# Side-chain requirements of a minibinder against a DUF3263 protein

A surface that mixes exposed hydrocarbon with charges of both signs poses a difficult problem: a binder must cover the nonpolar groups while giving nearby charges either a partner or access to water. The largely helical site examined here, on a DUF3263 domain-containing protein from Actinomycetes, was such a surface.

Target sequence: MLSAQDRAALDLEARFWHFAGTKEMAIRRELGESPIRHYQRVVRLLGDPEAIAYAPMTCARLRAVLERRQRRVA

Starting 87-residue minibinder: MSKEAKELLEIIFSYLRKQGEEELFDKVEKYFKRLAKKFGDLFDKDVKDFLKDYKKKSPAEREITMRIFVSLMREDIELEEEEEEEQ

Here is the predicted structure of the unmutated complex.
Amino acid sequence: MLSAQDRAALDLEARFWHFAGTKEMAIRRELGESPIRHYQRVVRLLGDPEAIAYAPMTCARLRAVLERRQRRVA
Amino acid sequence: MSKEAKELLEIIFSYLRKQGEEELFDKVEKYFKRLAKKFGDLFDKDVKDFLKDYKKKSPAEREITMRIFVSLMREDIELEEEEEEEQ
Repeated sequence: MLSAQDRAALDLEARFWHFAGTKEMAIRRELGESPIRHYQRVVRLLGDPEAIAYAPMTCARLRAVLERRQRRVA
Repeated sequence: MSKEAKELLEIIFSYLRKQGEEELFDKVEKYFKRLAKKFGDLFDKDVKDFLKDYKKKSPAEREITMRIFVSLMREDIELEEEEEEEQ
């Protein structure tokens, strides 16, 4: 059930981005979306087994961002 | 910014407040203002669509949505700040 646009979004996240502006323009040019829509799509994809099967390293890296250790030692 | 963009900001601010991350309020607002300028009507449409979908979610789904959404956004804001500091 993974659309071409879903795969393109994951492929975009697999790339290394040095500049925020460049990433934003790639989202617009390649996906036709703003970052808001792109984030919404990634939220859905991280819960989709087909997205994980398609891009396991990218999904793992994105999930690690979610689990990023906070520096609030208690 | 549109009414909808301000509404989404308030949702994000409420989430950040619960996480003890109020220091990010100004950064997130600045980011939204820049996106609104850069993407124009596309940003406004995407925000409206996000809110419509978000309001259909259960409280548990909303929490998961904000956790992922804000984490992704935070990474991009950090990338932007590194770029700005070099200017």

All structures and binding effects described here were computed, and none was measured.

In the starting model, binder helix 2 lay against the target around E24 and P35, helix 3 covered target I36 and R37, and helix 4 ran from target V43 and L66 past Y39 to the loop bearing F19. Each mutant was made from the current lead, initially the starting design, and compared with it. Substitutions always refer to the binder.

## Y31K/F32N/R34F

In helix 2, binder Y31 had hydrogen-bonded to target Y39, F32 had rested on target I36, and R34 had paired with target E24. Y31K/F32N/R34F was expected to weaken binding and was set aside. Binder K31 took over the salt bridge, while N32 and F34 only grazed the target, so the replacement ion pair probably did not offset the other losses.

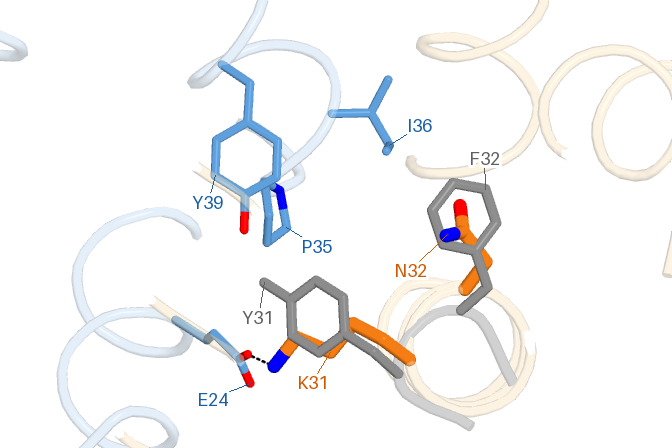
Y31K and F32N beside target E24, I36 and Y39, with old side chains gray, new ones orange and target residues blue. In every panel, a dashed line is a polar contact in that particular model; the text counts only contacts that most of the models share.

## I68W/L79I/E80W

Along helix 4, binder I68 had contacted target V43 and L66, L79 had covered target W17 through A20, and E80 had grazed target A20. In the I68W/L79I/E80W mutant, predicted recognition was far poorer than in the current lead. No reliable binding geometry emerged, leaving crowding by the bulky tryptophans as only a conjecture.

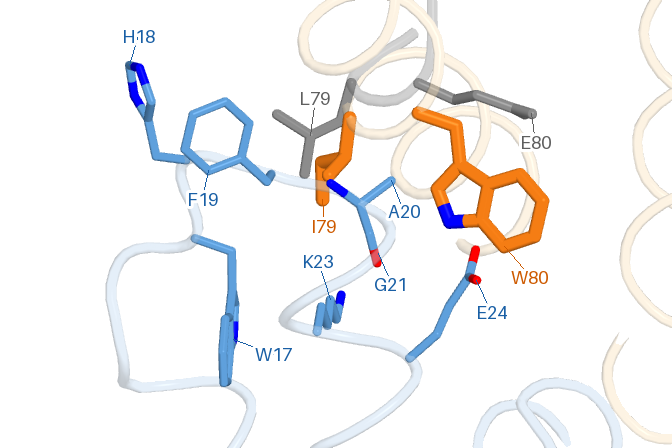
L79I and E80W laid onto the current lead's pose, near target W17, F19 and A20.

## E21K/D46F/R67K

Binder D46, in helix 3, had hydrogen-bonded to the backbone and side chain of target S34 and paired with target R37. Binder loop residue E21 had no steady contact, and R67 had skimmed target L66. Owing to E21K/D46F/R67K, the modelled complex weakened greatly and could not be placed with confidence. Phenylalanine can make none of the aspartate's polar bonds, a plausible cause.

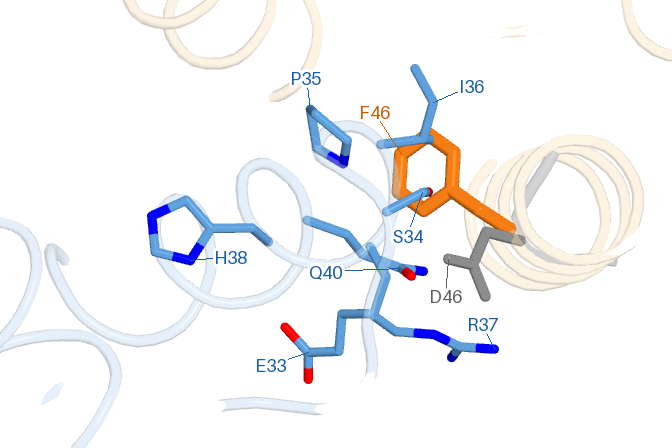
D46F superimposed on the current lead's pose, with target S34, I36 and R37.

## R34K/A60K/R67Y

This mutant altered binder R34, the partner of target E24, and two helix 4 residues: A60, without steady contact, and R67, at the edge of target L66. R34K/A60K/R67Y was computed to be roughly neutral for binding and was not retained. Binder K34 kept the salt bridge, and Y67 lay against target L66 and Q70, hydrogen-bonding to both. The added contacts brought no evident net benefit.

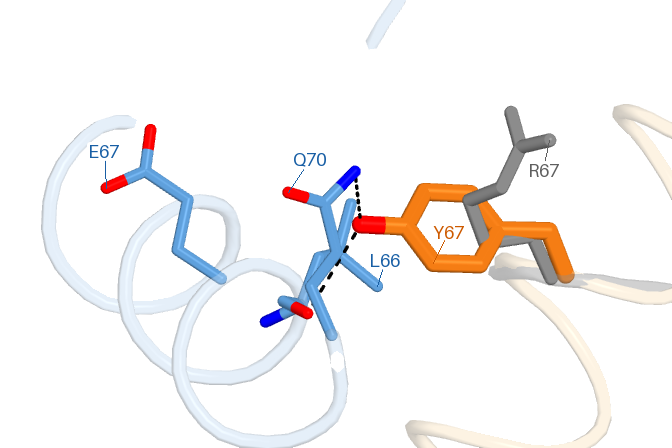
R67Y beside target L66, E67 and Q70.

## D46S/E83I

Binder D46 had engaged target S34 and R37, while E83, late in helix 4, had touched target F19 and hydrogen-bonded to the backbone of target A20. In terms of predicted binding, D46S/E83I was a large step backward. No dependable pose was found. Removing polar anchors from widely separated parts of the interface may have been responsible.

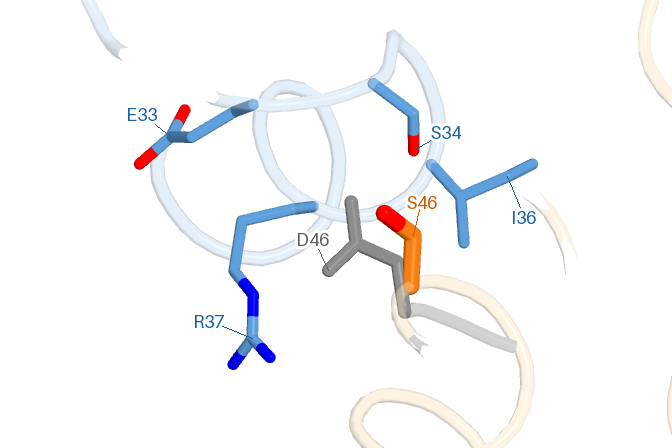
D46S overlaid on the current lead's pose, near target S34, I36 and R37.

## L8A/F39W/D53E

Binder F39, in helix 2, had nestled among target E24, M25, R28, S34 and P35, whereas L8 and D53 had only brushed target I36 and Q40, respectively. The computed effect of L8A/F39W/D53E on binding was detrimental. Binder W39 hydrogen-bonded to target E24 but left M25, and binder K38 lost its backbone hydrogen bond with target R28. The larger ring may have disturbed its neighbours, or alanine may have loosened helix 1.

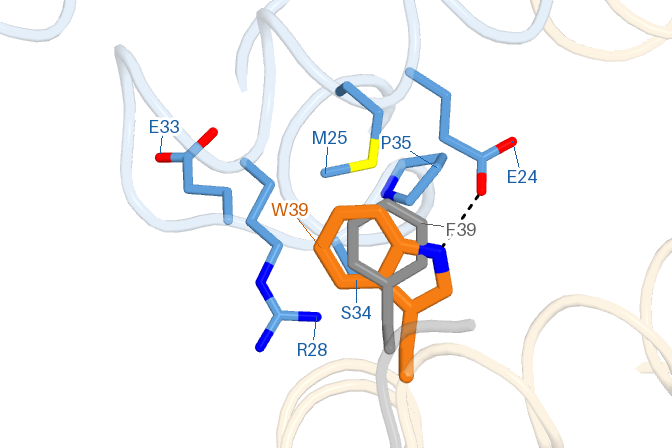
F39W among target E24, M25, R28 and P35.

## F43L/L72Q

Binder F43, in helix 3, had leaned on target I36, and L72, in helix 4, on target Y39 and V42. F43L/L72Q was expected to weaken binding severely. The complex had no trustworthy geometry, but placing a polar amide on a nonpolar patch was a likely liability, perhaps compounded by loss of the ring.

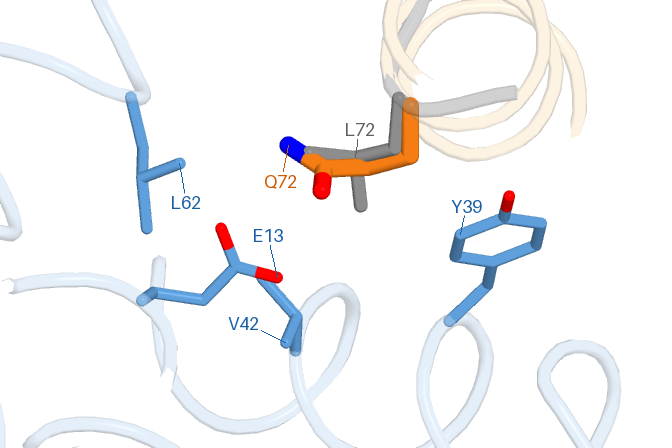
L72Q laid onto the current lead's pose, beside target Y39, V42 and L62.

## L8N/L72F

Here binder L72, seated on target Y39 and V42, changed along with L8, a marginal neighbour of target I36. In the L8N/L72F mutant, modelled recognition was poorer than in the current lead. Binder F72 additionally reached target L46, L62 and V65, but binder Y31 and M73 lost their interactions with target Y39. The ring may have displaced its neighbours, although asparagine in helix 1 could also have contributed.

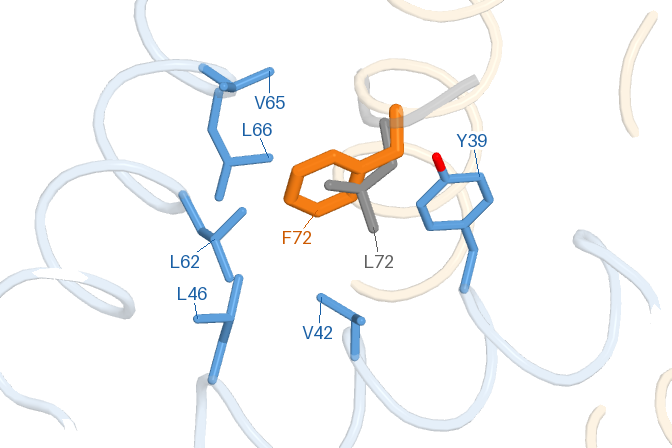
L72F among target Y39, V42, L46, L62 and V65.

## L42E/D46E/D49E

In helix 3, binder L42 had touched target E33, and D46 and D49 had both paired with target R37. Owing to L42E/D46E/D49E, the predicted complex weakened sharply, with no well-defined pose. Glutamate may have been too long for the bonds that binder D46 made to target S34, and binder E42 may have repelled target E33.

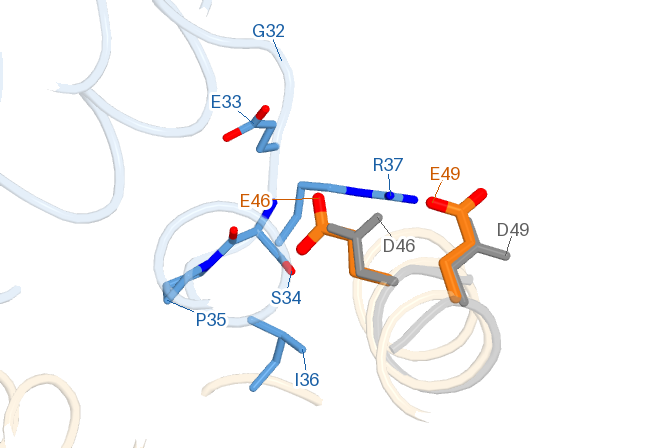
D46E and D49E superimposed on the current lead's pose, with target E33, S34 and R37.

## R67F/E82K

In helix 4, binder R67 had scarcely reached target L66, and E82 had no steady partner. R67F/E82K was computed to be favorable for binding, and this mutant became the current lead. Binder F67 lay across target L66, R69 and Q70, binder E75 gained a salt bridge to target R69, and K82 remained unengaged. Exchanging a cation for a nonpolar ring beside a target arginine plausibly helped. However, the earlier tyrosine mutant had been neutral, so an aromatic ring did not guarantee a gain, and E82K may have contributed.

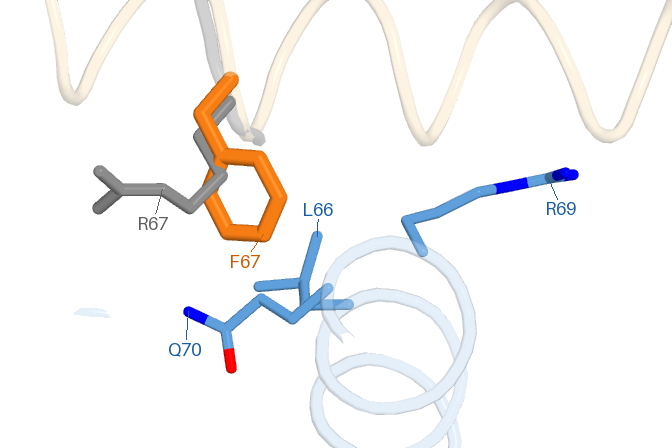
R67F beside target L66, R69 and Q70.

## F39Q/I68W

Binder F39 had contacted target E24, R28, S34 and P35, and I68 had spanned target V43 and L66. For predicted binding, F39Q/I68W was a major step backward from the current lead. Binder Q39 retained only target S34, and binder K38 lost its bonds to target E24 and R28. Although binder W68 added target L46, the loosening around helix 2 probably outweighed this, and the tryptophan's bulk may itself have been costly.

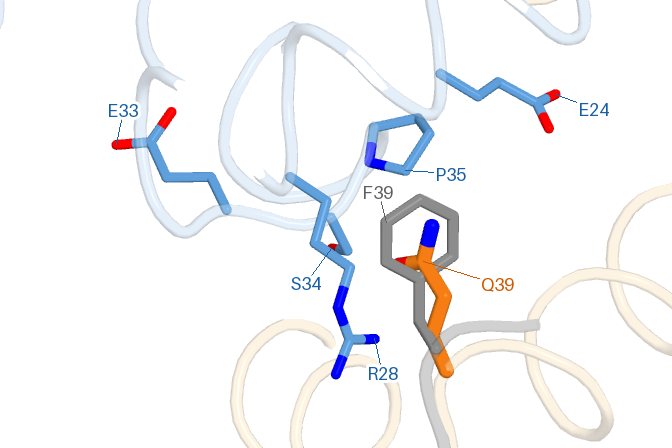
F39Q near target E24, R28, S34 and P35.

## E4D/E75P

Binder E75, within helix 4, had rested on target V65 and paired with target R68 and R69; binder E4 had no lasting contact. The modelled effect of E4D/E75P on binding was strongly detrimental. Binder P75 merely grazed target V65, although other binder residues engaged target R69. Proline removed the salt bridges and, lacking a backbone NH, probably distorted the helix.

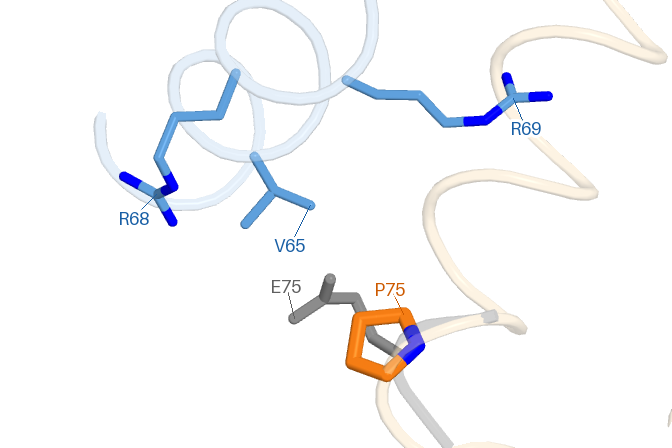
E75P beside target V65, R68 and R69.

## Y31F/R74L/E75R

Binder Y31 now only skimmed target E24, P35 and Y39. Binder R74 sat near the like charges of target R69 and R72, and E75 paired with target R68 and R69. Y31F/R74L/E75R was expected to improve binding, and all three substitutions were carried forward. Binder L74 lay against target R69, R75 formed a salt bridge with target E13 while still touching V65, and binder F31 stayed peripheral. Relief of repulsion and the new ion pair probably outweighed the approach of binder R75 to target K23.

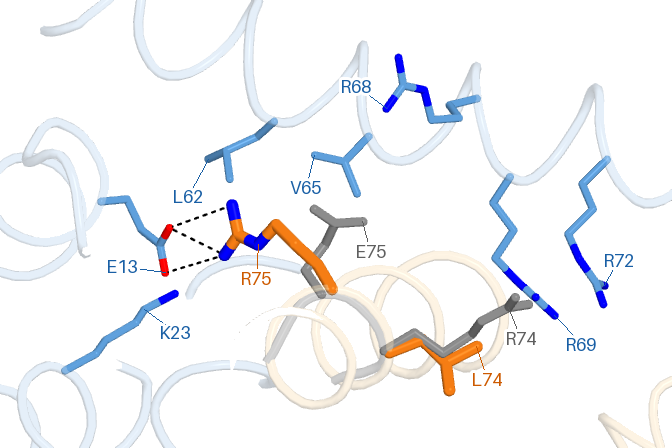
E75R and R74L with target E13, K23, V65, R69 and R72.

## L42I/M66L/R75Q

Binder R75 had paired with target E13, L42 had touched target E33, and M66 had no steady contact. In the L42I/M66L/R75Q mutant, predicted recognition fell below that of the current lead. Binder Q75 made only glancing contacts, whereas I42 added target S34 and binder L66 stayed unengaged. The lost salt bridge was therefore the likeliest explanation.

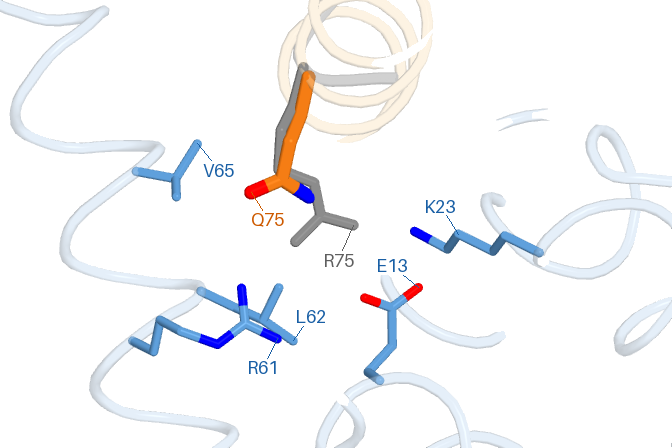
R75Q near target E13, K23 and V65.

## E21D/F32L/E83D

Binder E21 had by now paired with target R69, F32 touched target I36, and E83 engaged target F19 and A20. With E21D/F32L/E83D, the modelled complex stayed about as stable as before, and the current lead was kept. Both aspartates reproduced the glutamates' contacts, while binder L32 largely withdrew from target I36. These positions apparently tolerated smaller side chains of similar chemistry.

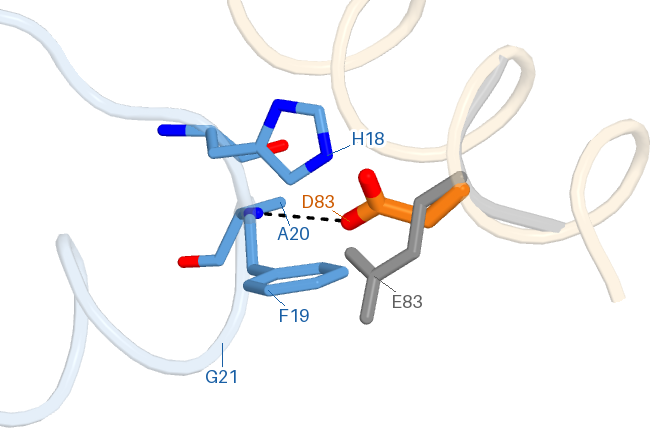
E83D beside target F19 and A20.

## L16H/K38Q/L79I

Binder K38, in helix 2, had paired with target E24 and contacted target G21, M25 and R28. Binder L16 had brushed target R69, and L79 had covered target W17, F19 and A20. L16H/K38Q/L79I was computed to be unfavorable for binding. Binder Q38 kept only the backbone hydrogen bond with target R28, I79 lost target W17, and H16 hydrogen-bonded to target R69. Losing the lysine's charge and reach was a probable cost.

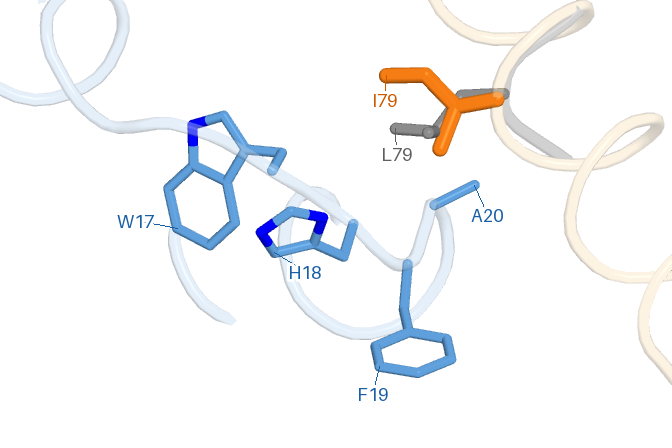
L79I with target W17, H18, F19 and A20.

## Y15V/F39D/F69L

Binder F39 had occupied the patch around target R28 and P35, F69 in helix 4 had spanned target I36 and Y39, and Y15 had grazed target R69. In terms of predicted binding, Y15V/F39D/F69L was a step backward. Binder D39 paired with target R28, but K38 lost target G21 and E24, and L69 lost target I36. An ion pair seemingly could not compensate for the missing aromatic surfaces.

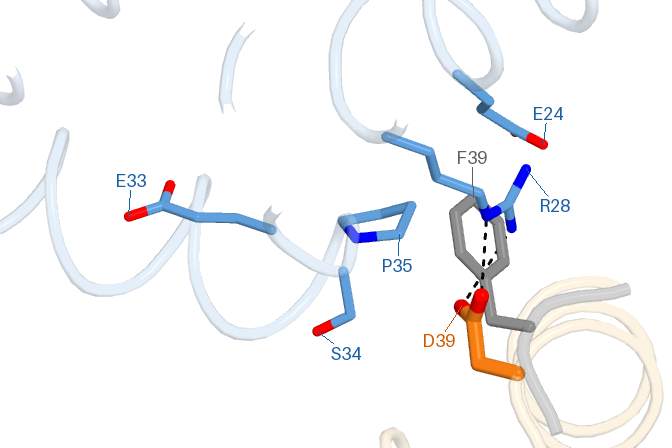
F39D among target E24, R28, S34 and P35.

## K45Q/L74E/L79I

Binder K45, in helix 3, had sat near the like charge of target R37, L74 against target R69, and L79 over target W17, F19 and A20. The computed effect of K45Q/L74E/L79I on binding was about neutral, and it was not adopted. Binder Q45 made no steady contact, E74 paired with target R69 and R72, and I79 again lost target W17. Either that loss was minor or improved electrostatics offset it.

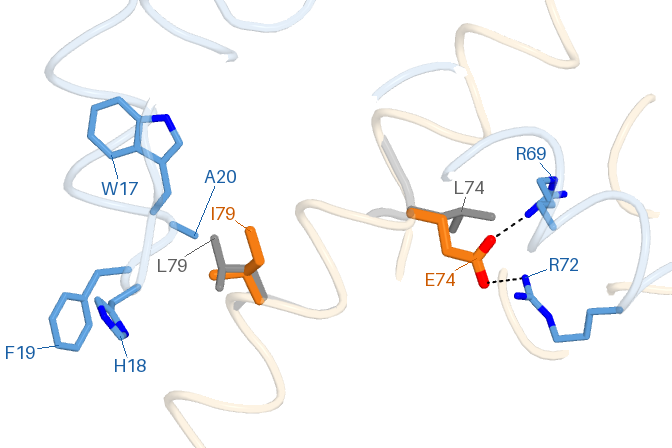
L79I and L74E with target W17, F19, A20, R69 and R72.

## E23L/I68P/D76S

In helix 4, binder D76 had paired with target K23 and hydrogen-bonded to target Y39, and I68 had contacted target V43 and L66; binder E23 had no steady partner. E23L/I68P/D76S was expected to weaken binding. Binder S76 touched target Y39 without either polar bond. Binder P68 kept its contacts, but nearby T65, F67 and M73 lost packing, suggesting that proline had also perturbed the helix.

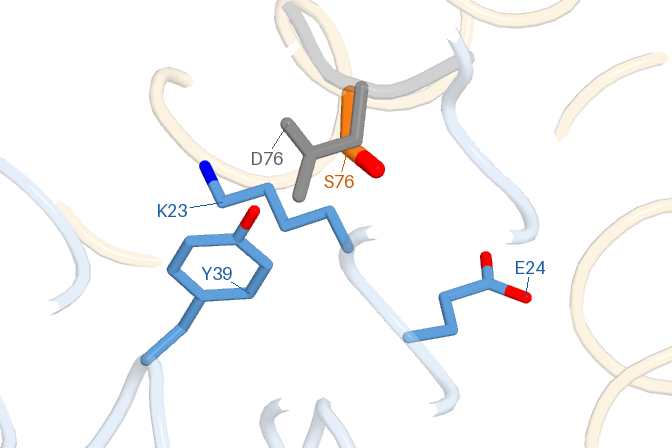
D76S beside target K23, E24 and Y39.

## The Y31F/R67F/R74L/E75R/E82K design

The best design overall combined R67F/E82K with Y31F/R74L/E75R. It was predicted to bind better than the starting design, and its interface was modelled with confidence.

Final sequence: MSKEAKELLEIIFSYLRKQGEEELFDKVEKFFKRLAKKFGDLFDKDVKDFLKDYKKKSPAEREITMFIFVSLMLRDIELEEKEEEEQ

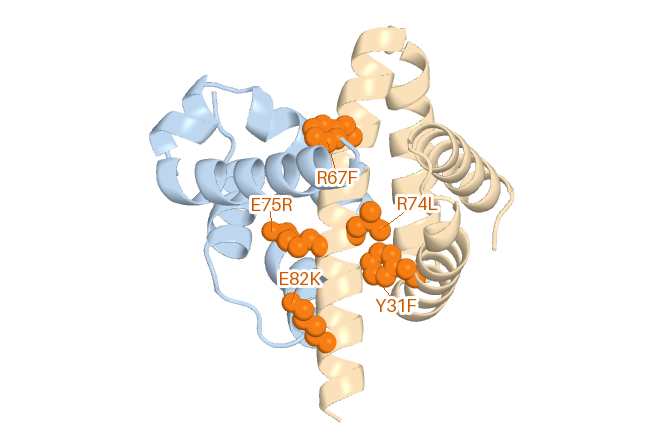
The whole final complex, with the target pale blue, the binder pale orange and side chains that differ from the start as orange spheres.

Because no substitution was tested alone, the preferences of individual positions remained inferences. The predictions favored a nonpolar centre of well-fitted side chains: binder F39 against target P35, F43 and F69 on target I36, and the aliphatic I68 and L72 over target Y39, V42, V43 and L66. Around it they favored keeping specific polar anchors, namely binder D46 for target S34 and R37, K38 for target E24, and D76 for target K23 and Y39. Near the target's arginine-rich C-terminal helix, they favored phenylalanine at binder position 67, leucine or glutamate at 74, and an arginine at 75 able to reach target E13. Either acidic residue served at binder positions 21 and 83.

The predictions disfavored mutants that put proline in helix 4, replaced binder D46 even with glutamate, introduced polar groups at binder positions 39 or 72, or enlarged the side chains at 39, 68 or 72. Extra contacts did not reliably improve predicted binding, and the gains came from mutants that preserved the centre while adjusting charge and nonpolar surface at its rim.